Computational notebook: a minibinder for an STAS/SEC14 domain-containing protein

The target is an STAS/SEC14 domain-containing protein from an unclassified member of the Acidobacteriota.

Target sequence: MPYFVDIEHDRKRVTIVGRDPVGLSDVIALLDGQVRDGAWSYGSLHDARLVTWIPSPDDVVAIVVHIAAIVAAHGPRGPVGFVAASQTRVGIARMYAAIAEGSRYKASVFRNREDAERWLEAASAQQV

Starting binder sequence: HETEAERRRKLRIILRFYRSYLRGLERYQGETERYIERLAEEAKGGDPEVIRELRETKEYLEALIGTAERLKAVIRAVERALA

Modelled complex:
């Protein structure tokens, strides 16, 4: 159980906290779970500060393919705010943000949760 | 069962994601190359942690390049399928 997920349907918000061990299959299951729970279009806060796994560039291809399949079947993803502490994690999260730009959903990376929450409130308000 | 129109729509969505990721990979490749230059200069001081990070960063750069090349090939294949 590497991910703790809290869904607030009244706010259309998902809060995701990851902790080791995390691998590719856990990320895929997290994405599928968000669809299953009816929260794909919600704003998501993804706190990865307790995760040490560095996905390979090929792992990210697999994640991209999976997100694309969900978008095709279920529509656009909601905004995603990532929280990451180390420079390496910030760089990886920026690759994810570049994917979002081309795929018409917003993503951004922050070093603390408060900044991510503030950004996510603004991004979610613009989506309506 | 999936229609041909639905299949083509899904391929166009996937292609958009692939192209976006390739741009991100190429940007990150450039950033990584510059970081390796800095680490290589710092490694002249003999710090084993810097030397280890240099080695690991070079390995990651090779992975970025390999993935970018395979992604270009997949993009070309999807483009041909949509032609």
């Amino acid at each position: 159980m590497p991910y703790f997920v809290d869904i607030e349907h009244d706010r259309k918000r998902v809060t995701i906290v990851g902790r080791d061990p995390v691998g590719l299959s856990d990320v895929i299951a997290l994405l599928d779970g968000q669809v299953r729970d009816g929260a794909w279009s919600y704003g998501s806060l993804h706190d990865a500060r307790l995760v040490t796994w560095i996905p390979s560039p090929d792992d990210v291809v697999a994640i991209v393919v999976h997100i694309a399949a969900i978008v095709a079947a279920h529509g656009p993803r909601g905004p995603v705010g990532f929280v990451a502490a180390s420079q390496t994690r910030v760089g990886i999260a920026r690759m994810y943000a570049a994917i979002a730009e081309g795929s018409r959903y917003k993503a951004s990376v922050f070093r603390n949760r408060e900044d991510a929450e503030r950004w996510l409130e603004a991004a979610s308000a613009q989506q309506v | 069962h999936e229609t041909e129109a639905e299949r083509r729509r899904k391929l166009r969505i996937i292609l958009r994601f692939y192209r976006s990721y390739l741009r991100g990979l190429e940007r990150y490749q450039g950033e990584t190359e510059r970081y390796i230059e800095r680490l290589a200069e710092e490694a002249k001081g003999g710090d084993p942690e810097v030397i280890r990070e240099l080695r690991e960063t070079k390995e990651y750069l090779e992975a970025l390049i390999g993935t970018a090349e395979r992604l270009k090939a997949v993009i070309r294949a999807v483009e041909r399928a949509l032609a």

All structures and binding effects in these notes are computed predictions; none has been measured.

1. The first design makes three mutations to the starting binder: G24I in helix 1, and L64Y and T67L in helix 2. In our computational screen, this combination is predicted to weaken binding by a large margin, so the start remains the current lead. In the start, G24 only grazes the target's M95 and A98, L64 rests against the target's P57, and T67 touches P57 while hydrogen-bonding to the target's D58. The model finds no reliable placement for the variant, so its new contacts cannot be read. Leucine cannot make T67's side-chain hydrogen bond, which may contribute, but the three mutations are not separated.

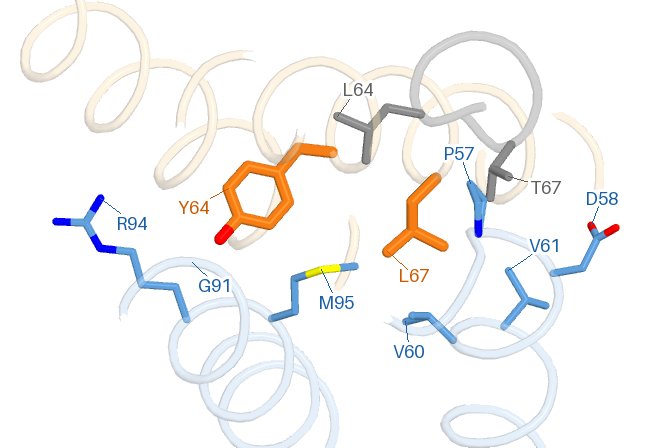
Close-up of T67L and L64Y, with the old side chains in gray, the new ones in orange, and target residues P57, D58, V60, V61, G91, R94 and M95 in blue. Only one of the repeated predictions is pictured each time, with dashes for its possible hydrogen bonds; the text counts only contacts that most of the models share.

2. The next design goes back to the start and pairs Y21M in helix 1 with Y60L in helix 2. What Y21M plus Y60L produces, where the target is concerned, is much weaker predicted binding; neither mutation is kept. Y21 hydrogen-bonds to the backbone of the target's P57 and lies against V60, V61, V64, M95 and I99, while Y60 touches P57. Again the variant has no dependable modelled position. Methionine and leucine are greasy enough for this surface but lack tyrosine's ring and hydroxyl, a plausible reason for the loss.

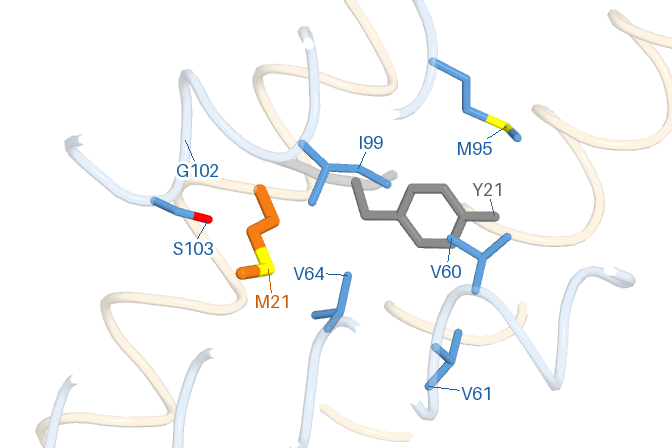
Close-up of Y21M with target residues V60, V61, V64, M95, I99, G102 and S103.

3. Here F17I and Y35R, both in helix 1, join T67V in helix 2. If F17I, Y35R and T67V were made, binding of this binder to the target would probably be improved, according to the prediction. All three are carried forward, and this design becomes the current lead. F17 covers the target's V64, I67, A68, V71, I99 and S103; I17 covers only A68, V71 and A72. V67 gives up the hydrogen bond to D58, keeps P57 and adds V60. Position 35 has no lasting contact before or after. The whole binder shifts, and R16 moves away from the target's R104, whose like charge it had faced. Relief of that repulsion may help, but no single mutation can be credited.

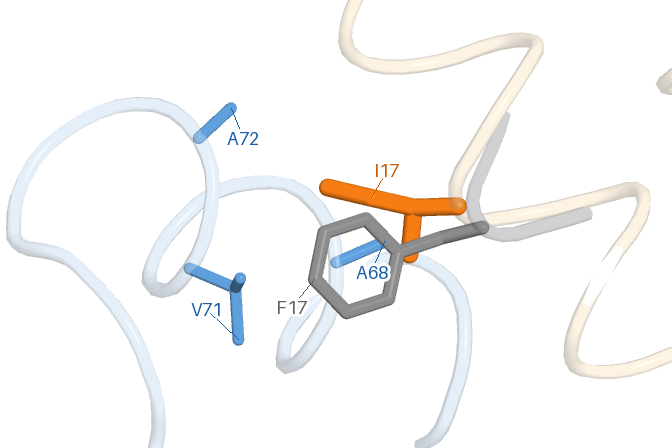
Close-up of F17I, with the old binder laid onto the new pose, and target residues A68, V71 and A72.

4. Three helix 2 mutations are made to the current lead: A63G, L64I and R70E. Variant A63G/L64I/R70E behaves as a compromised binder in the prediction, and the lead stands. R70 lies along the target's P57, D58 and V61 and forms a salt bridge with D58. E70 still touches V61 but puts a negative charge beside D58, so repulsion is the likeliest reason. The other changes are smaller: I64 has a looser hold on the target's M95 than L64 did, and G63, like A63, only brushes P57.

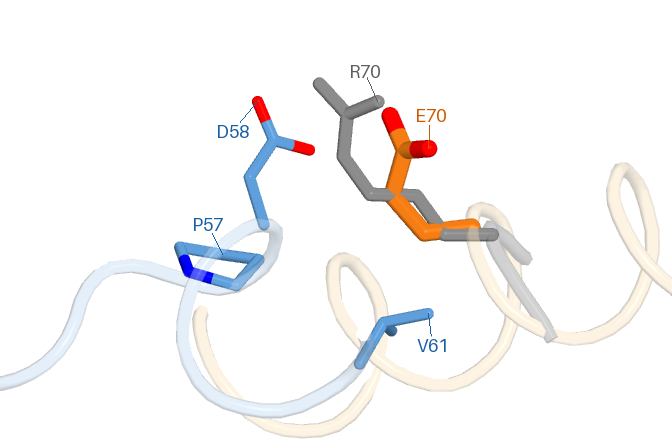
Close-up of R70E with target residues P57, D58 and V61.

5. R70E is tried again, this time with R23Y in helix 1. In our computational screen, R23Y with R70E is predicted to weaken binding, and strongly; the lead is unchanged. Position 23 has no lasting contact with the target as arginine or as tyrosine. At position 70 the change is the same as before: the salt bridge to the target's D58 gives way to two negative charges side by side. R70E is the mutation shared by the two designs, which makes it the leading suspect in both, although neither tests it alone.

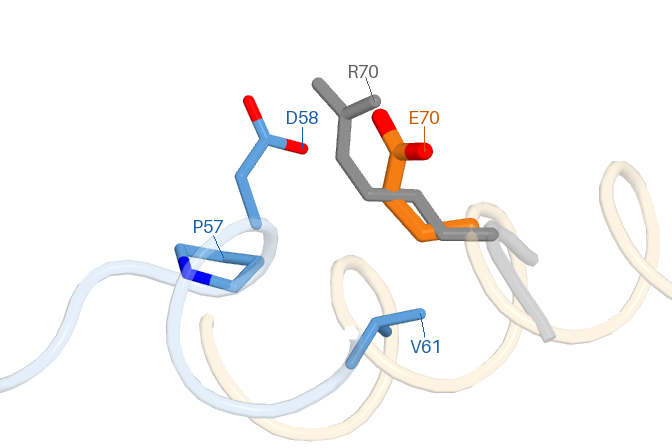
Close-up of R70E, here made alongside R23Y, with target residues P57, D58 and V61.

6. This design combines L25W in helix 1 with Y60R and L64Q in helix 2. What the trio produces, where the target is concerned, is far weaker predicted binding, and none of it is kept. In the lead, Y60 hydrogen-bonds to the backbone of the target's G91 and lies against G91 and M95, L64 touches M95, and L25 touches I99. In the variant the binder shifts: W25 meets G91, Q64 hydrogen-bonds to the target's Q87, and R60 reaches Q87 only through its own backbone. Polar side chains now stand where Y60 and L64 had met M95, a likely cost.

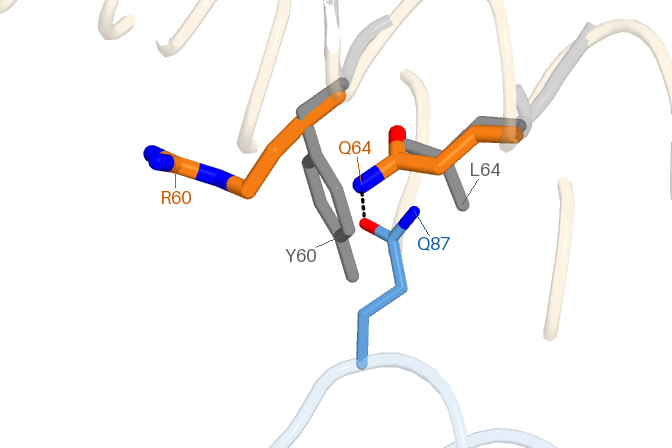
Close-up of Y60R and L64Q, with the old binder laid onto the new pose, and target residue Q87.

7. L64I returns, now beside G66W, both in helix 2. If L64I and G66W were made, binding of this binder to the target would probably be compromised, so the lead stays. W66 settles against the target's P57, which G66 merely grazes, and L25 gains M95. I64, however, has only a light touch on M95, where L64 had a firmer one. The added tryptophan contact does not rescue the prediction; the poorer fit of isoleucine at M95 may be part of the reason.

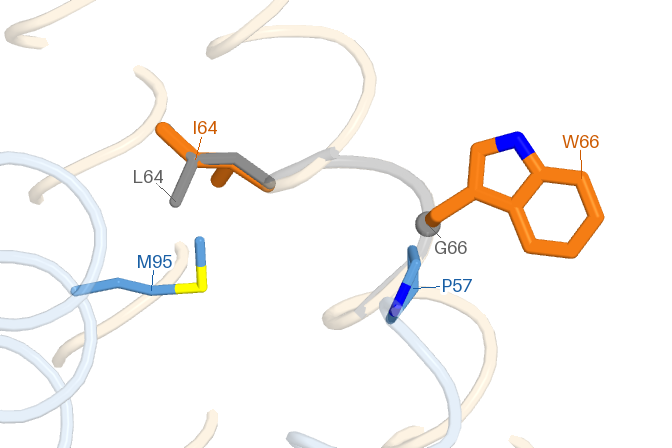
Close-up of L64I and G66W with target residues P57 and M95.

8. Y28F in helix 1 is paired with V67T in helix 2, which restores the starting residue at 67. Variant Y28F/V67T behaves as a badly compromised binder in the prediction and is dropped. Y28 lies against the target's R94, M95 and A98; F28 keeps R94, trades the other two for G91, and remains aromatic. T67 holds P57 but loses V60, while I17 loses A72 and R70 loses P57 and V61. Threonine's polarity may suit the V60 side less well than valine, though the pairing leaves this open.

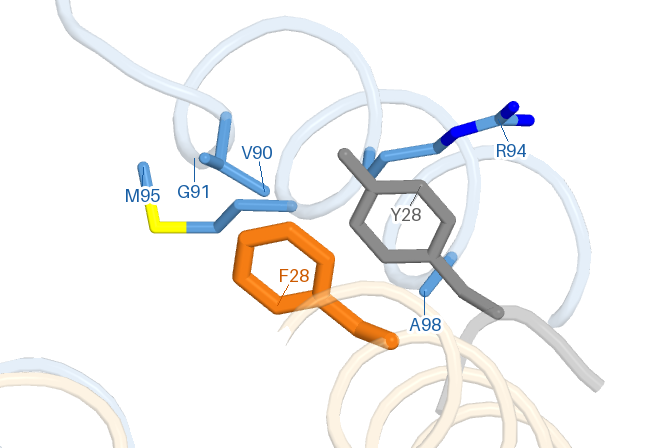
Close-up of Y28F with target residues V90, G91, R94, M95 and A98.

9. I17V and L25E in helix 1 are combined with E56L in helix 2. In our computational screen, these three mutations are predicted to weaken binding severely; the lead holds. The binder adopts a different pose, in which V17 meets the target's V60, A98 and I99 instead of A68, V71 and A72. L25 had rested on I99, but E25 only skims R94. E56, which grazes Q87 in the lead, gives way to a leucine with no lasting contact. A charged group replacing a greasy one at position 25 is a reasonable suspect.

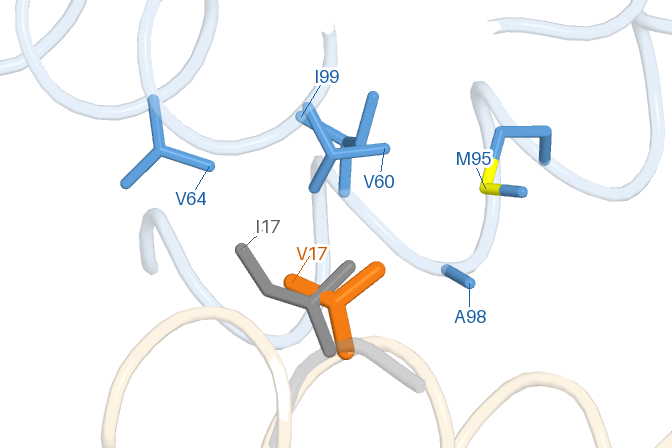
Close-up of I17V, with the old binder laid onto the new pose, and target residues V60, V64, M95, A98 and I99.

10. Y28R in helix 1 is made together with Y60F in helix 2. What Y28R plus Y60F produces, where the target is concerned, is essentially unaltered predicted binding, so neither is carried forward. R28 gives up the target's R94 and M95, keeps A98 and forms a salt bridge with E101. F60 loses tyrosine's hydrogen bond to the G91 backbone but still covers G91 and M95 and adds R94. The new charge pair may offset what the two tyrosines gave up.

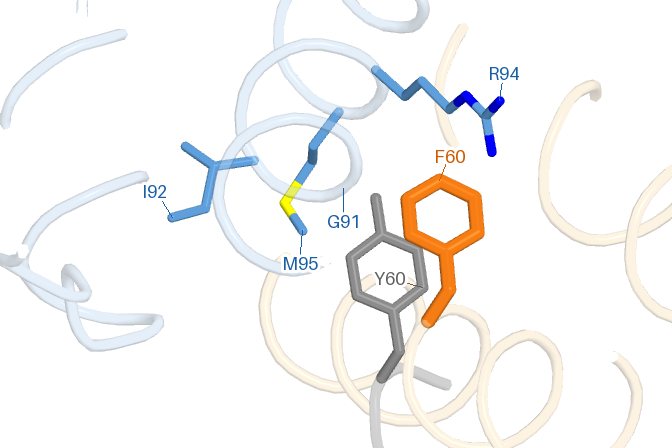
Close-up of Y60F with target residues G91, I92, R94 and M95.

11. Two helix 2 mutations, E56D and L64F, are tried on the lead. If E56D and L64F were made, binding of this binder to the target would probably be compromised, and the lead remains. D56 grazes the target's Q87 just as E56 does, and F64 still rests on M95. The visible change is at Y60, which leaves M95 and swaps its hydrogen bond from the G91 backbone to the Q87 backbone. The larger phenylalanine may crowd this neighborhood.

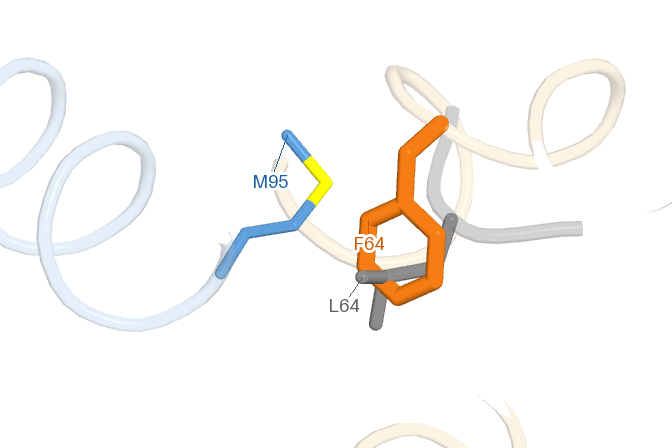
Close-up of L64F with target residue M95.

12. Y18F in helix 1 is joined with A63F in helix 2. Variant Y18F/A63F behaves as an improved binder in the prediction. Both mutations are carried forward, and this is the new current lead. F18 keeps the same target neighbors as Y18, V65 and A68. A63 had only brushed P57, whereas F63 spreads over P55, S56, P57, V60 and M95. K10 also gains A72 and A73, while L25 loses I99. A large aromatic side chain on a mostly nonpolar patch is the likeliest source of the gain, though Y18F is not tested apart from it.

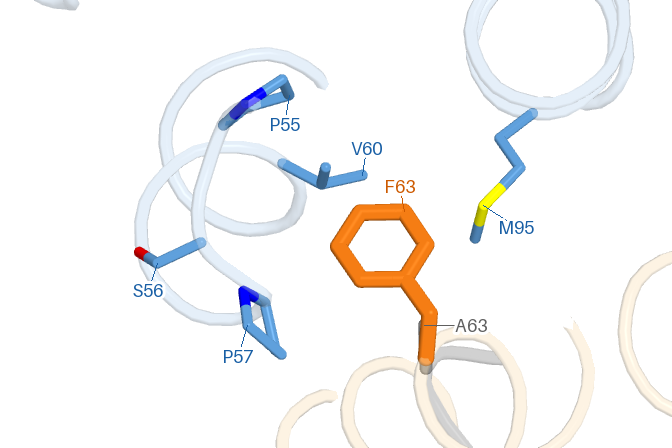
Close-up of A63F with target residues P55, S56, P57, V60 and M95.

13. K10G and Y21P, both in helix 1, are made to the new lead. In our computational screen, K10G with Y21P is predicted to weaken binding by a large margin, and the lead stays put. K10 lies along the target's A72 and A73. Y21 now touches V64, A98 and I99 and hydrogen-bonds to the backbone of M95. No trustworthy arrangement emerges for the variant, so its contacts are unknown. Proline disfavors a helix from within, and this probably disturbs helix 1.

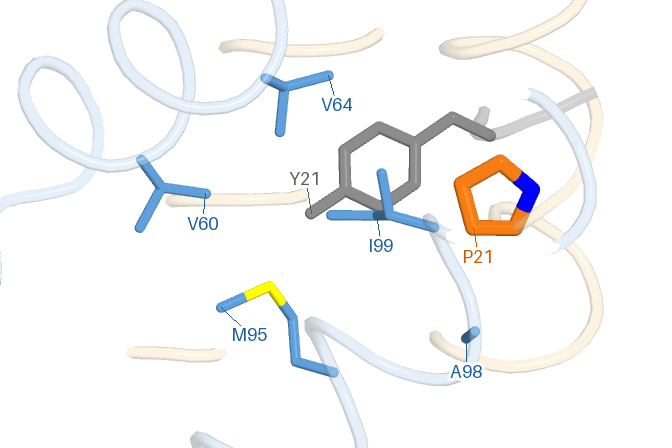
Close-up of Y21P with target residues V60, V64, M95, A98 and I99.

14. R27Q in helix 1 is combined with F63L and L64V in helix 2. What the three produce, where the target is concerned, is weaker predicted binding; the lead is kept. L63 reaches the same five target residues as F63, and V64 still meets M95. Q27, by contrast, has no lasting contact, where R27 forms a salt bridge with the target's E101. Losing that charge pair is the clearest explanation, although smaller side chains at 63 and 64 may also matter.

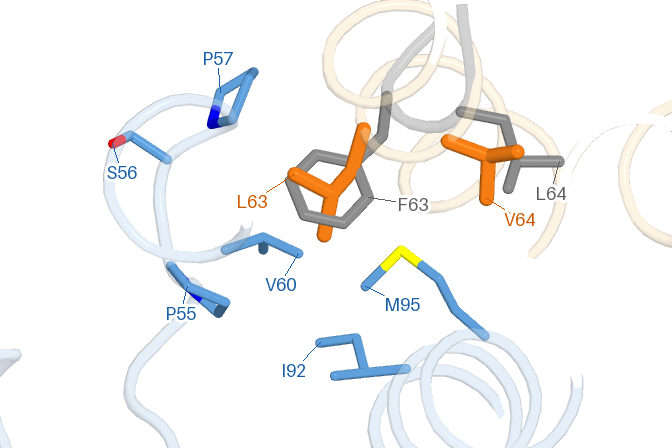
Close-up of F63L and L64V with target residues P55, S56, P57, V60, I92 and M95.

15. R35F in helix 1 is paired with F63A in helix 2, the latter restoring the starting alanine. If R35F and F63A were made, binding of this binder to the target would probably be compromised, and heavily; the lead is unchanged. F35 gains a contact with the target's Q87, which R35 only skims. A63 has no lasting contact at all, so everything F63 covered is given up, and the binder shifts. The lost nonpolar coverage at 63 probably outweighs the gain at 35.

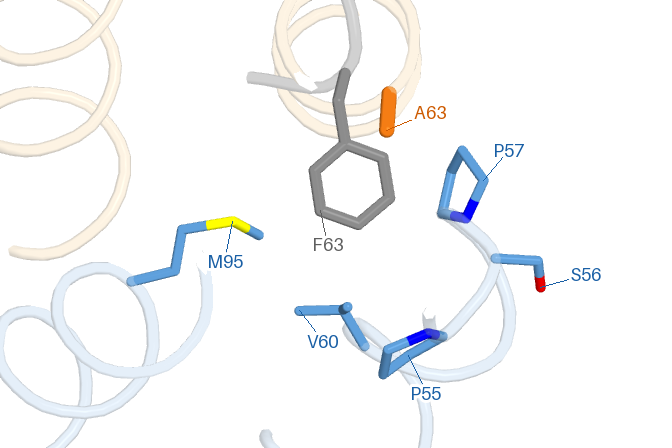
Close-up of F63A with target residues P55, S56, P57, V60 and M95.

16. Three conservative mutations follow: Y28F and R35K in helix 1, and R70K in helix 2. Variant Y28F/R35K/R70K behaves as a binder equivalent to the current lead in the prediction, and the lead is retained. F28 loses the hydrogen bond to the R94 backbone but keeps R94 and A98 and adds M95. K35 hydrogen-bonds to the target's Q87. K70 preserves both the contacts with P57 and D58 and the salt bridge to D58. Keeping the positive charge at 70 fits the unchanged result.

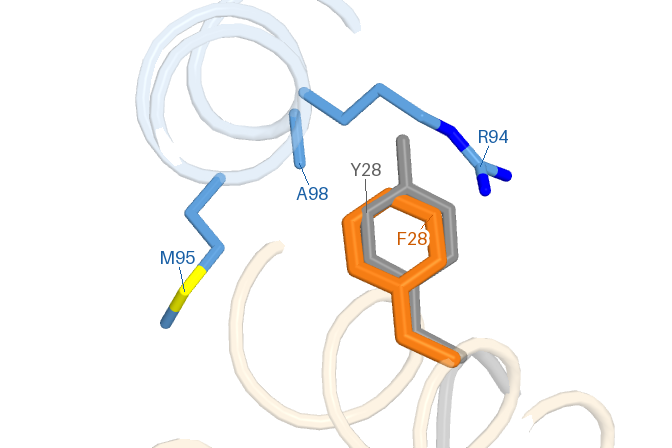
Close-up of Y28F with target residues R94, M95 and A98.

17. E31Q in helix 1 is combined with L64I and V67K in helix 2. In our computational screen, this set is predicted to weaken binding greatly, and the lead stands. E31 forms a salt bridge with the target's R94, L64 meets M95, and V67 sits among P57, V60 and M95. The variant yields no pose clear enough to interpret. Glutamine carries no charge to pair with R94, and lysine brings one into a largely nonpolar spot; either could hurt.

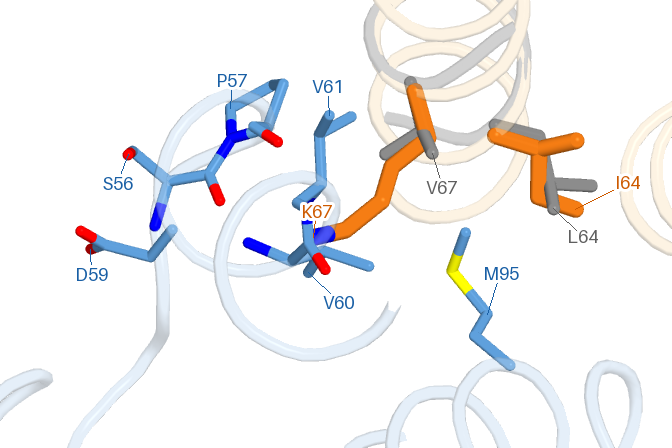
Close-up of V67K and L64I, with the variant laid onto the earlier design's pose, and target residues S56, P57, D59, V60, V61 and M95.

18. L25Y and R35A, both in helix 1, are tried on the lead. What L25Y plus R35A produces, where the target is concerned, is much weaker predicted binding, so both are dropped. Y25 still rests on the target's M95, as L25 does, and A35 loses only a glancing contact with Q87. Elsewhere K10 loses A73, I14 loses A69 and I17 loses I99, while F18 gains V64. These modest changes do not really explain so large a drop.

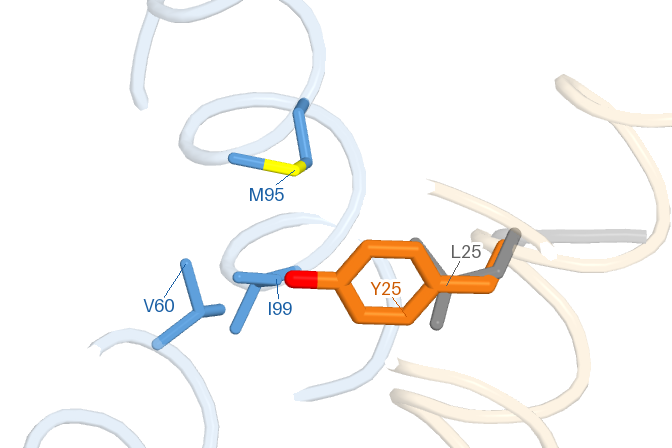
Close-up of L25Y with target residues V60, M95 and I99.

19. Y21V in helix 1 is made with E53Q and R70L in helix 2. If Y21V, E53Q and R70L were made, binding of this binder to the target would probably be compromised, and the lead is kept. V21 retains the target's V64 and I99 but loses A98 and the hydrogen bond to the M95 backbone. L70 keeps P57 and D58 and adds V61, but cannot form the salt bridge to D58. Q53 loses a faint contact with Q87. The missing polar and charged partners probably outweigh the added nonpolar contact.

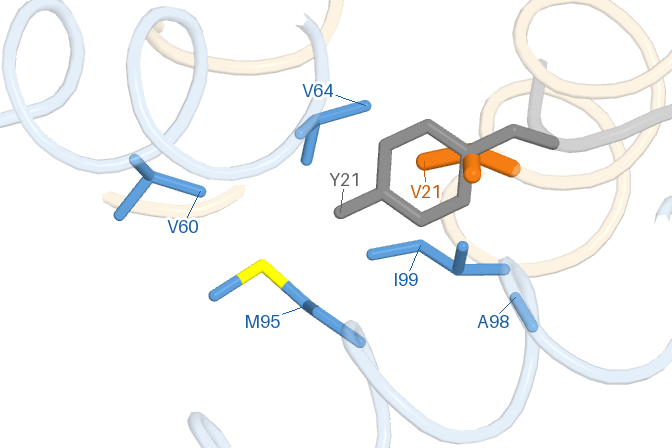
Close-up of Y21V with target residues V60, V64, M95, A98 and I99.

The best design overall is the one from paragraph 12. It differs from the start by F17I, Y18F, Y35R, A63F and T67V, and is predicted to bind better than the start.

Final binder sequence: HETEAERRRKLRIILRIFRSYLRGLERYQGETERRIERLAEEAKGGDPEVIRELRETKEYLEFLIGVAERLKAVIRAVERALA

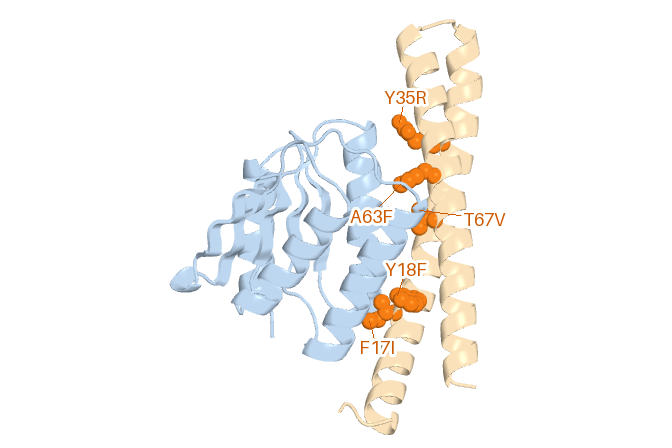
The whole final complex, with the target in pale blue, the binder in pale orange, and the side chains that differ from the start as orange spheres.

What this target wants, as far as the predictions go, is a nonpolar face on both binder helices, framed by a few well-placed charges. In helix 2, position 63 favors a large aromatic side chain against the target's P55, S56, P57, V60 and M95; glycine, alanine and leucine all appear in weaker designs. Position 67 favors valine, with threonine, leucine and lysine all faring worse in combination. Position 64 favors leucine near M95, since none of its five replacements appears in a design that matches the lead. Position 60 favors an aromatic ring beside G91 and M95: phenylalanine is tolerated, while leucine and arginine occur in much weaker designs.

In helix 1, the predictions favor tyrosine at 21, where methionine, proline and valine all accompany losses, and leucine at 25, where tryptophan, glutamate and tyrosine do. Isoleucine at 17 comes in with an improvement, and valine there with a large loss. Position 28 is more forgiving, accepting phenylalanine or arginine in designs that hold level.

Charge matters most clearly at 70, which needs a positive side chain facing D58: lysine serves as well as arginine, while glutamate and leucine go with weaker predictions. R27 facing E101 and E31 facing R94 also look worth keeping. The things to avoid are negative charge near D58, polar or charged groups at 25, 64 and 67, and proline within helix 1. Most of these lessons come from mutations made together, so they are leanings to test one at a time.